A tyrosine on one of the target's strands marks the middle of this site, with a hydrophobic patch and charged residues on the sheet around it and a helix nearby. The target is an EAL domain-containing protein from Roseobacteraceae, possibly just one domain of it, and the binder is a nanobody, numbered sequentially along its chain. All structures here are computed, and every effect on binding is a prediction from the modelled interface, with nothing measured.

Target sequence: MEGYELLHENSYDYCLCNTLRVEVSQAEEALGAILYAISRNPSGFKVVVEPNIYLAKISERPQEGLPLFRIFFRLHEEKKRVDLLYVDHG

Starting nanobody: EVQLVESGGGLVQTGGSLRLSCTASGSISRFLIIGWYRQVPGTQYELVAGIYIDDSTVYEDSVKGRFTISRDNAKNTLYLQMNSLKPEDTGMYYCAGKLITEGESSWGQGTQVTVSS

Structure prediction before any mutation:
Amino acid sequence: MEGYELLHENSYDYCLCNTLRVEVSQAEEALGAILYAISRNPSGFKVVVEPNIYLAKISERPQEGLPLFRIFFRLHEEKKRVDLLYVDHG
Amino acid sequence: EVQLVESGGGLVQTGGSLRLSCTASGSISRFLIIGWYRQVPGTQYELVAGIYIDDSTVYEDSVKGRFTISRDNAKNTLYLQMNSLKPEDTGMYYCAGKLITEGESSWGQGTQVTVSS
Repeated sequence: MEGYELLHENSYDYCLCNTLRVEVSQAEEALGAILYAISRNPSGFKVVVEPNIYLAKISERPQEGLPLFRIFFRLHEEKKRVDLLYVDHG
Repeated sequence: EVQLVESGGGLVQTGGSLRLSCTASGSISRFLIIGWYRQVPGTQYELVAGIYIDDSTVYEDSVKGRFTISRDNAKNTLYLQMNSLKPEDTGMYYCAGKLITEGESSWGQGTQVTVSS
């Protein structure tokens, strides 16, 4: 049994391309790890809007120049699908 | 769709204060993030301050301690209190946010803030 399918909404792709200003390769590695974690156990993250809007935070790593990232997603448990809604850094 | 309308901009001297307001036509609590962006003509938009749906806030470093973002969900209004204004704060300020619904952003028309020496 594989994990959840991740779908990128247009707003997620736009924010990723236009608001993130960190080095692309380091950002991709950090995002890759958390996206994998979301795909395996999305319901383990914090619900911010009942019943199915979640927030995943990636802790900042100042020594590597990586800020805190926030990923908002919607969980469709019945379809084993996650819609990635929005990402930014703070 | 939610419409956003800004007010409160104007001309003020260095060291002065302004309070910006942003009134939403729908529920302001439906934004994953809502905040204030500013633009000096010919530049990119910068997030000045924002409130996330979980009530956490974020500020651009240059405004920390001088600007305060807040919202009143009952009035569907977002505020930006700007104190100790500097000439580099001059710009067009926009209220904008990302709605819970997929793909939808909402932007106001902007309100001009001009800080004179």

In CDR1, the binder's L32 lies against target F72 and L85, and its I33 against that tyrosine, Y86. In CDR2, Y52 reaches target R70, F72 and D88, while I53 meets target V48, V49 and F72. CDR3 contributes K98, I100 and E102. Each candidate is built on the best design so far, the baseline, and compared with it.

## Candidate 1: Y52H/D54G

Y52H/D54G in CDR2 is predicted to impair binding sharply. The binder's Y52 hydrogen-bonds to target R70 and D88 and rests its ring on F72, whereas its D54 only grazes target L55 and K57. Histidine is shorter and glycine loosens the backbone, so either could unsettle the loop. The candidate has no reliable placement to tell us which.

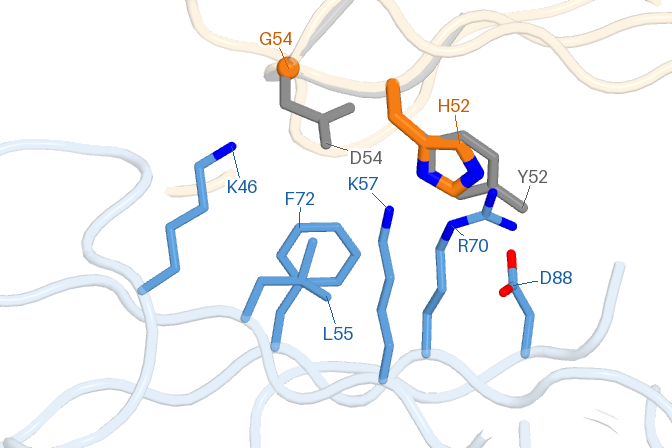
Y52H/D54G laid onto the baseline pose near target R70, F72 and D88, with old side chains gray, new ones orange and target residues blue. Dashes in these pictures mark polar contacts in a single prediction; some don't hold up in repeat predictions, and the text doesn't count them.

## Candidate 2: D54L/E102L

With D54L/E102L, predicted binding is much impaired. The binder's E102, in CDR3, sits near target E9 and D83, so removing its charge might relieve repulsion. But two leucines in place of acids may also leave greasy surface exposed. The complex is too uncertain to separate the replacements.

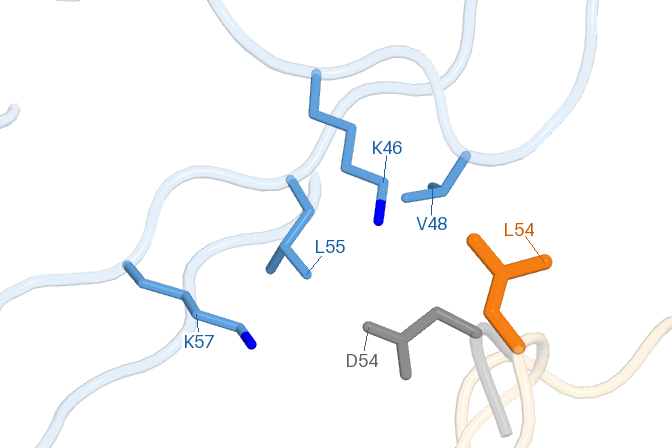
D54L overlaid on the baseline pose, with target K46, V48, L55 and K57.

## Candidate 3: I33S/Y52F

I33S/Y52F is predicted to impair binding severely, leaving no dependable pose. Serine shrinks the CDR1 side chain that leans on target Y86. Phenylalanine keeps the CDR2 ring but lacks the hydroxyl for bonding to target R70 and D88. This pair alone cannot say which loss matters.

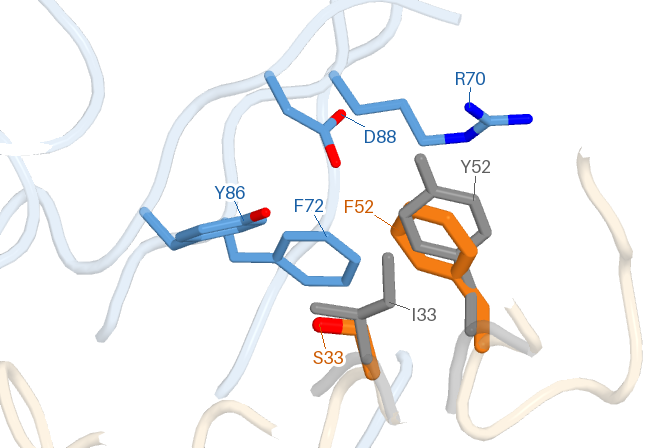
I33S/Y52F superposed on the baseline pose, beside target R70, F72, Y86 and D88.

## Candidate 4: K98A

The single replacement K98A brings a large predicted impairment of binding. This CDR3 lysine lies against target S11 and Y86, a reminder that lysine offers a long hydrocarbon stem as well as a charge. Alanine removes both, probably leaving a gap, and the nanobody no longer docks convincingly.

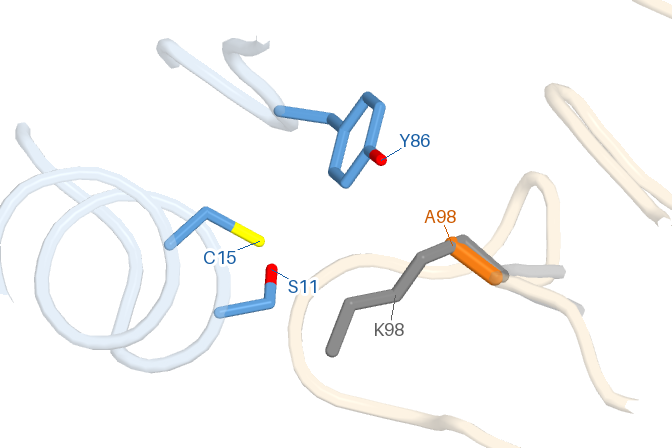
K98A laid onto the baseline pose, with target S11, C15 and Y86.

## Candidate 5: I33S

I33S alone is predicted to leave binding about the same. The binder's serine hydrogen-bonds to target Y86 where isoleucine packed against it, apparently an even trade. Nearby, binder L32 and I53 lose touch with target L85 and V49, respectively. The starting design stays the baseline, and suspicion for candidate 3 falls on Y52F.

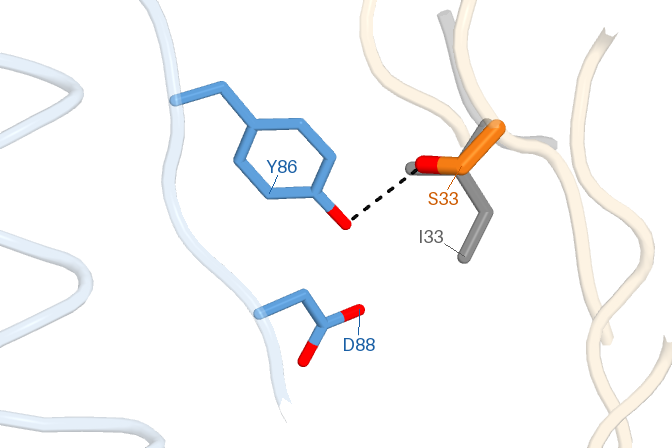
I33S beside target Y86 and D88.

## Candidate 6: Y52F/D54N

Y52F/D54N is predicted to impair binding plainly, and its placement is uncertain. Asparagine keeps the shape of the binder's D54 while removing its charge near target K57. Phenylalanine again forfeits the bonds to target R70 and D88, the likelier cause, though the two are not separated.

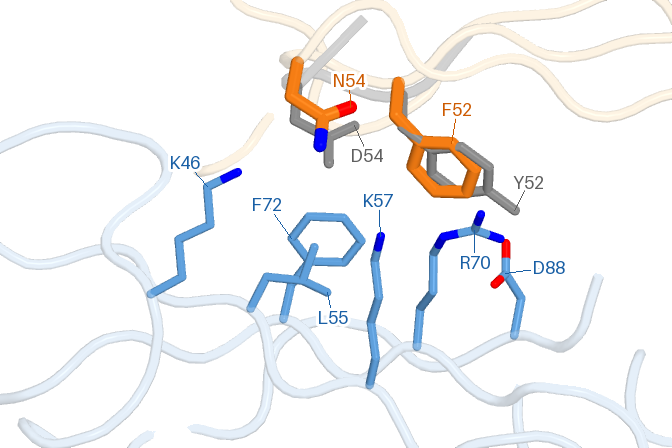
Y52F/D54N overlaid on the baseline pose, with target L55, K57, R70, F72 and D88.

## Candidate 7: Y52E/D54R

For Y52E/D54R, the prediction is heavily impaired binding. The binder's glutamate could in principle pair with target R70, but it would also approach D88 and cover F72 poorly. The new arginine puts positive charge near target K57. With no trustworthy pose, these remain inferences.

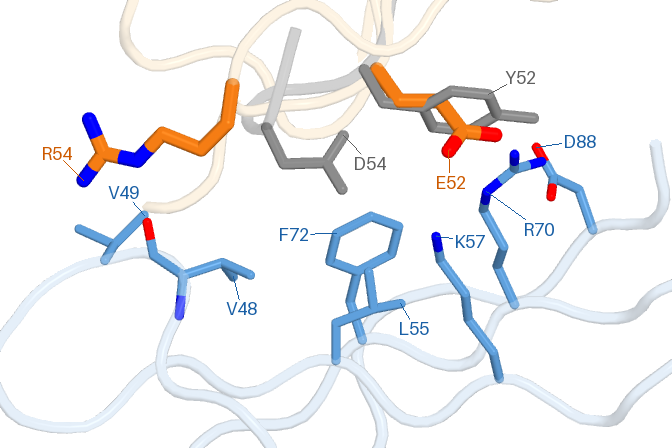
Y52E/D54R superposed on the baseline pose, near target K57, R70, F72 and D88.

## Candidate 8: S56I

S56I is predicted to impair binding greatly. This CDR2 serine only brushes target R70, so its contacts do not explain why the pose becomes unreliable. A branched hydrophobic side chain may distort the loop or crowd the arginine.

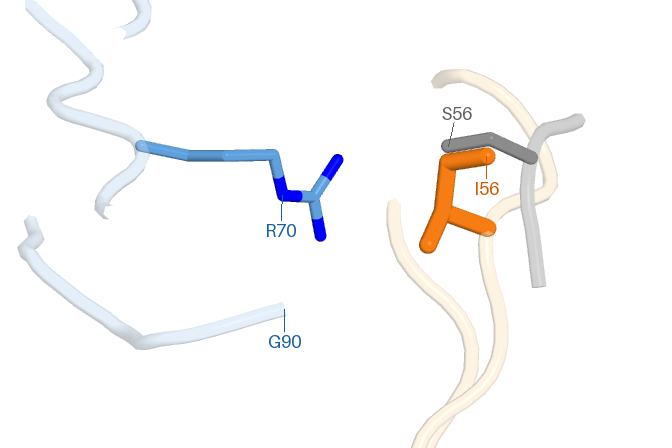
S56I with target R70 and G90.

## Candidate 9: S56R/G103L

Predicted binding is badly impaired by S56R/G103L, and no credible complex emerges. Both binder positions start small and make only glancing contact, S56 with target R70 and G103 with target E9 and S11. Arginine brings like charge toward R70, while leucine adds bulk to CDR3. Either could be responsible.

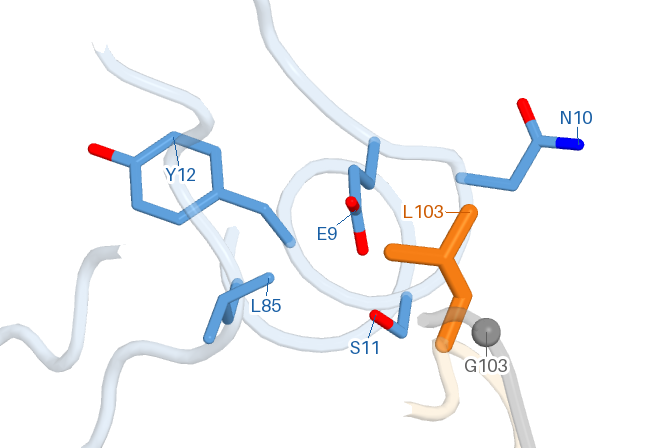
G103L laid onto the baseline pose, with target E9, N10 and S11.

## Candidate 10: Y52D

Y52D by itself is predicted to impair binding sharply, again without a reliable pose. The binder's aspartate offers little nonpolar surface to target F72 and brings negative charge toward D88. Any attraction to target R70 seems insufficient to compensate.

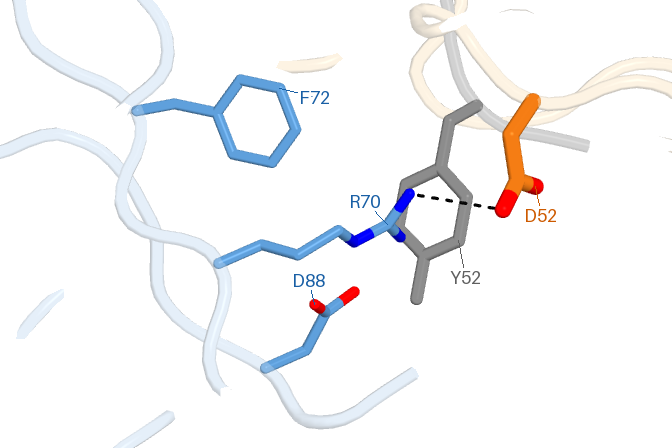
Y52D with target R70, F72 and D88.

## Candidate 11: I33V/V58D

I33V/V58D is predicted to improve binding and becomes the baseline. The binder's V33 still packs against target Y86. At the edge of CDR2, V58 scarcely reached target G90, whereas D58 rests against it and forms a salt bridge with target R70. Binder Y37, K98 and W107 also pick up target L16, while L32 and I100 lose target L85 and I53, respectively. The salt bridge is an attractive explanation, but neither replacement is tested alone.

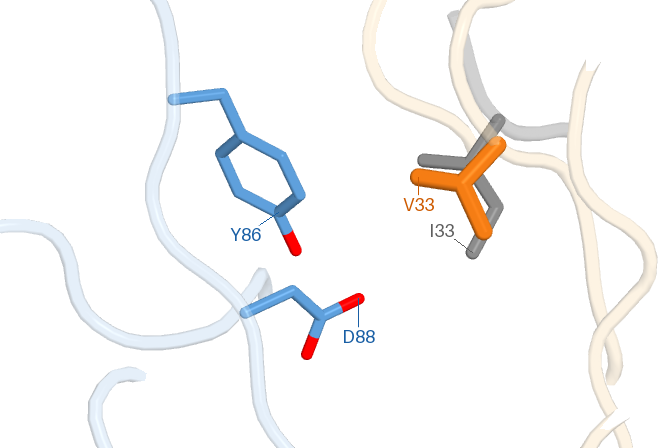
I33V beside target Y86 and D88.

## Candidate 12: L32I/D58E/G103A

L32I/D58E/G103A is predicted to impair binding, so it is set aside. The binder's I32 touches target L85 as well as F72, E58 keeps the bridge to R70 but leaves G90, and A103 makes backbone hydrogen bonds with target N10 and S11. The pose shifts, breaking the links from binder D54 to target K57 and from binder S56 to target R70. These mixed changes do not single out a cause.

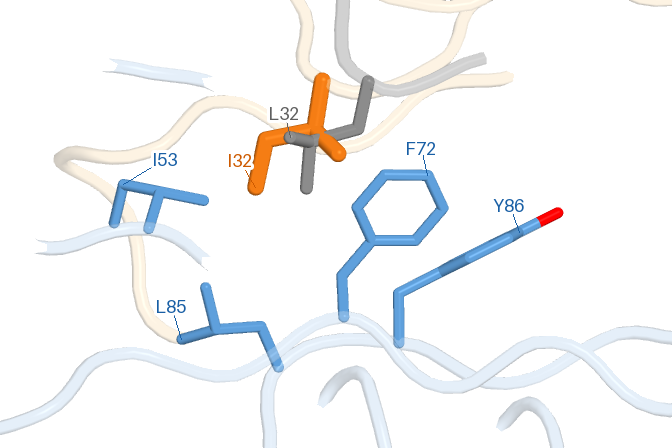
L32I among target I53, F72, L85 and Y86.

## Candidate 13: Y52F

On its own, Y52F is predicted to impair binding severely. Only the binder's hydroxyl is removed, yet the complex loses its defined placement. I infer that, in this baseline, a ring lying against target R70 and D88 needs those hydrogen bonds to be well accommodated.

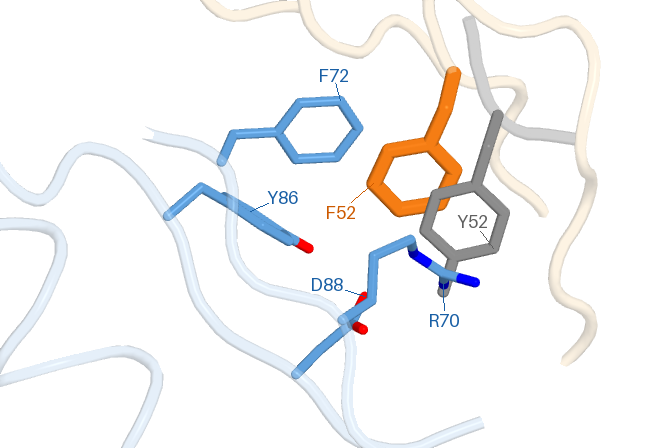
Y52F with target R70, F72, Y86 and D88.

## Candidate 14: S105L

S105L improves predicted binding and is carried forward. The CDR3 serine hardly met target L16, but leucine nestles against target S11, Y14 and C15 on the helix and Y86 on the sheet. Filling that junction with nonpolar surface probably accounts for the gain. The pose shifts too: binder Y37 leaves target L16 for T19 and a hydrogen bond to Y86, and binder L32 reaches target I53. The polar links from binder D54 and S56 break, so they appear dispensable here.

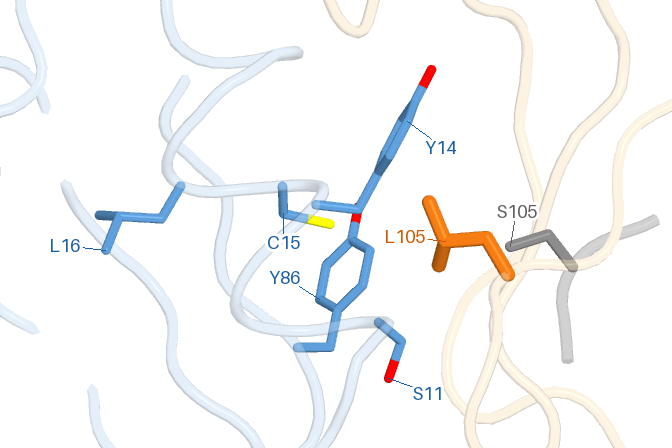
S105L with target S11, Y14, C15, L16 and Y86.

## Candidate 15: L32I/V33Y

The CDR1 pair L32I/V33Y is predicted to impair binding greatly. The binder's I32 keeps target F72 but trades I53 for L85, and Y33 keeps target Y86 but loses F72. A backbone hydrogen bond between binder Y45 and target N18 also disappears. Tyrosine may be too large here, although L32I has now appeared in two unfavorable candidates and could share the blame.

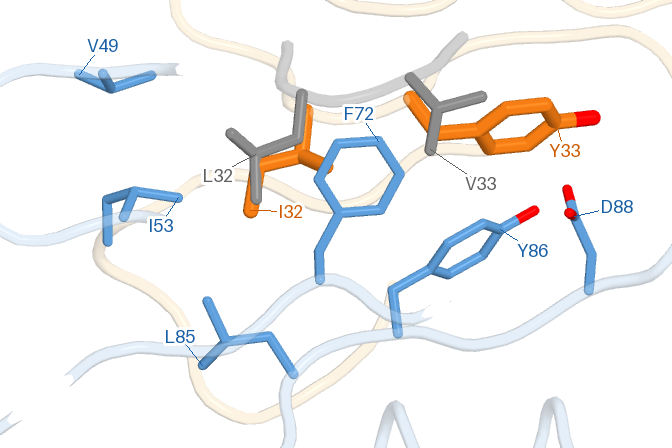
L32I/V33Y against target I53, F72, L85 and Y86.

## Candidate 16: G103P

G103P is predicted to improve binding, giving a new baseline. In the shifted pose, the binder's G103 already makes backbone hydrogen bonds with target N10 and S11, and proline preserves them. Since the contacts do not explain the gain, my guess is that proline stiffens CDR3 in a shape that already fits.

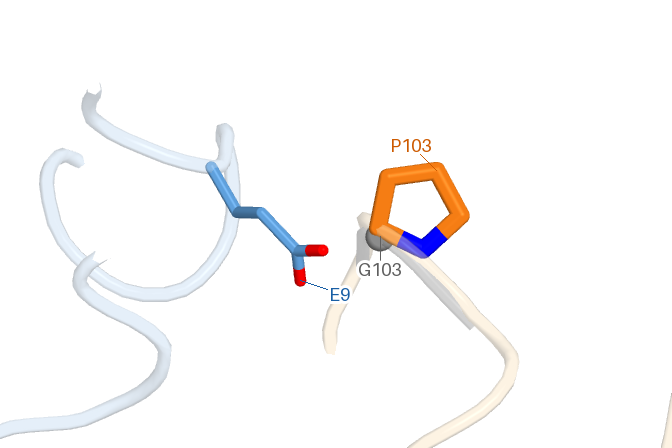
G103P next to target E9.

## Candidate 17: Y52I/I53V/E104Y

Y52I/I53V/E104Y is predicted to improve binding, and all three replacements are kept. The binder's I52 retains target F72 while giving up R70 and D88, and V53 still covers target V48 and V49. Binder Y104 lies against target N10 without glutamate's hydrogen bond. Elsewhere, binder P103 gains target E9, and binder E46 loses its salt bridge to target R21.

So tyrosine at binder position 52 is not indispensable. Perhaps a compact aliphatic group covers target F72 without intruding on the charged pair, or the additions to CDR3 have reduced the reliance on CDR2. No single replacement can be credited.

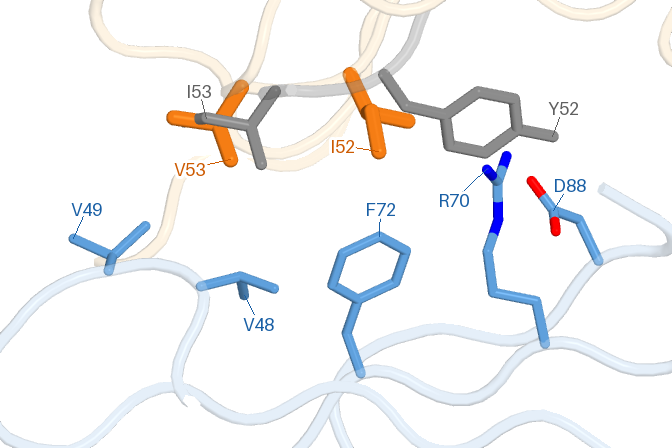
Y52I/I53V with target V48, V49, R70, F72 and D88.

## Candidate 18: L32N/D58W

L32N/D58W is predicted to impair binding heavily, with no dependable pose. Asparagine puts a polar amide where the binder's leucine covered target I53 and F72. Tryptophan replaces the aspartate paired with target R70. Either loss could be enough.

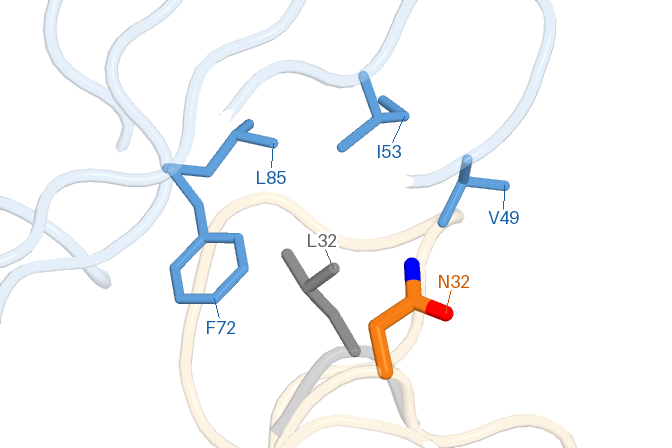
L32N laid onto the baseline pose, with target V49, I53, F72 and L85.

## What the predictions favor

The best design is candidate 17, carrying I33V/Y52I/I53V/V58D/G103P/E104Y/S105L. Its interface is confidently modelled, and its predicted binding is much better than the starting nanobody's.

Final nanobody: EVQLVESGGGLVQTGGSLRLSCTASGSISRFLVIGWYRQVPGTQYELVAGIIVDDSTDYEDSVKGRFTISRDNAKNTLYLQMNSLKPEDTGMYYCAGKLITEPYLSWGQGTQVTVSS

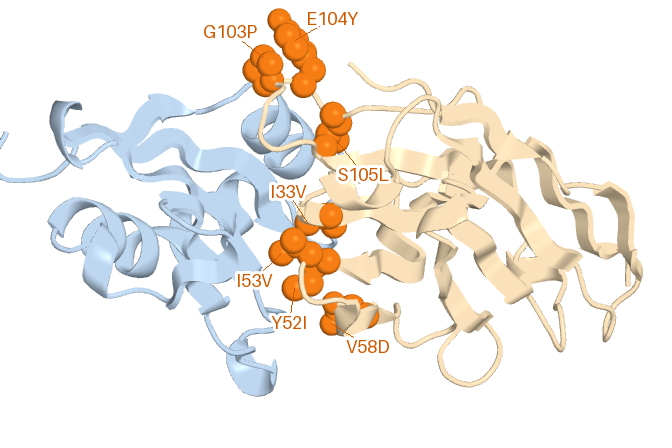
The whole final complex, with the target pale blue, the binder pale orange and side chains that differ from the start as orange spheres.

On the sheet, the predictions favor modest aliphatic side chains over target V48, V49, I53, F72 and Y86, supplied by binder L32, V33, I52, V53 and I100. At the charged edge they favor an acid facing target R70, here binder D58, though its effect is never isolated.

Toward the helix, the clearest preferences come from single replacements in the binder. Position 98 favors lysine, which in the final complex pairs with target E9, hydrogen-bonds to S11 and lies along L85 and Y86. Position 105 favors leucine between helix and sheet, and position 103 favors proline, with its backbone bonded to target N10 and S11. The framework completes the interface: binder Y37 bonds to target Y86, Q44 and Y45 hold target C17 and N18, and W107 rests on target Y14.

The predictions argue against trimming the binder's K98, enlarging its S56, or placing an acid or phenylalanine at its position 52, at least in the baselines tried. Less certainly, since these come only in combinations, they discourage replacing binder L32 or D54 and putting bulky rings at binder positions 33 and 58.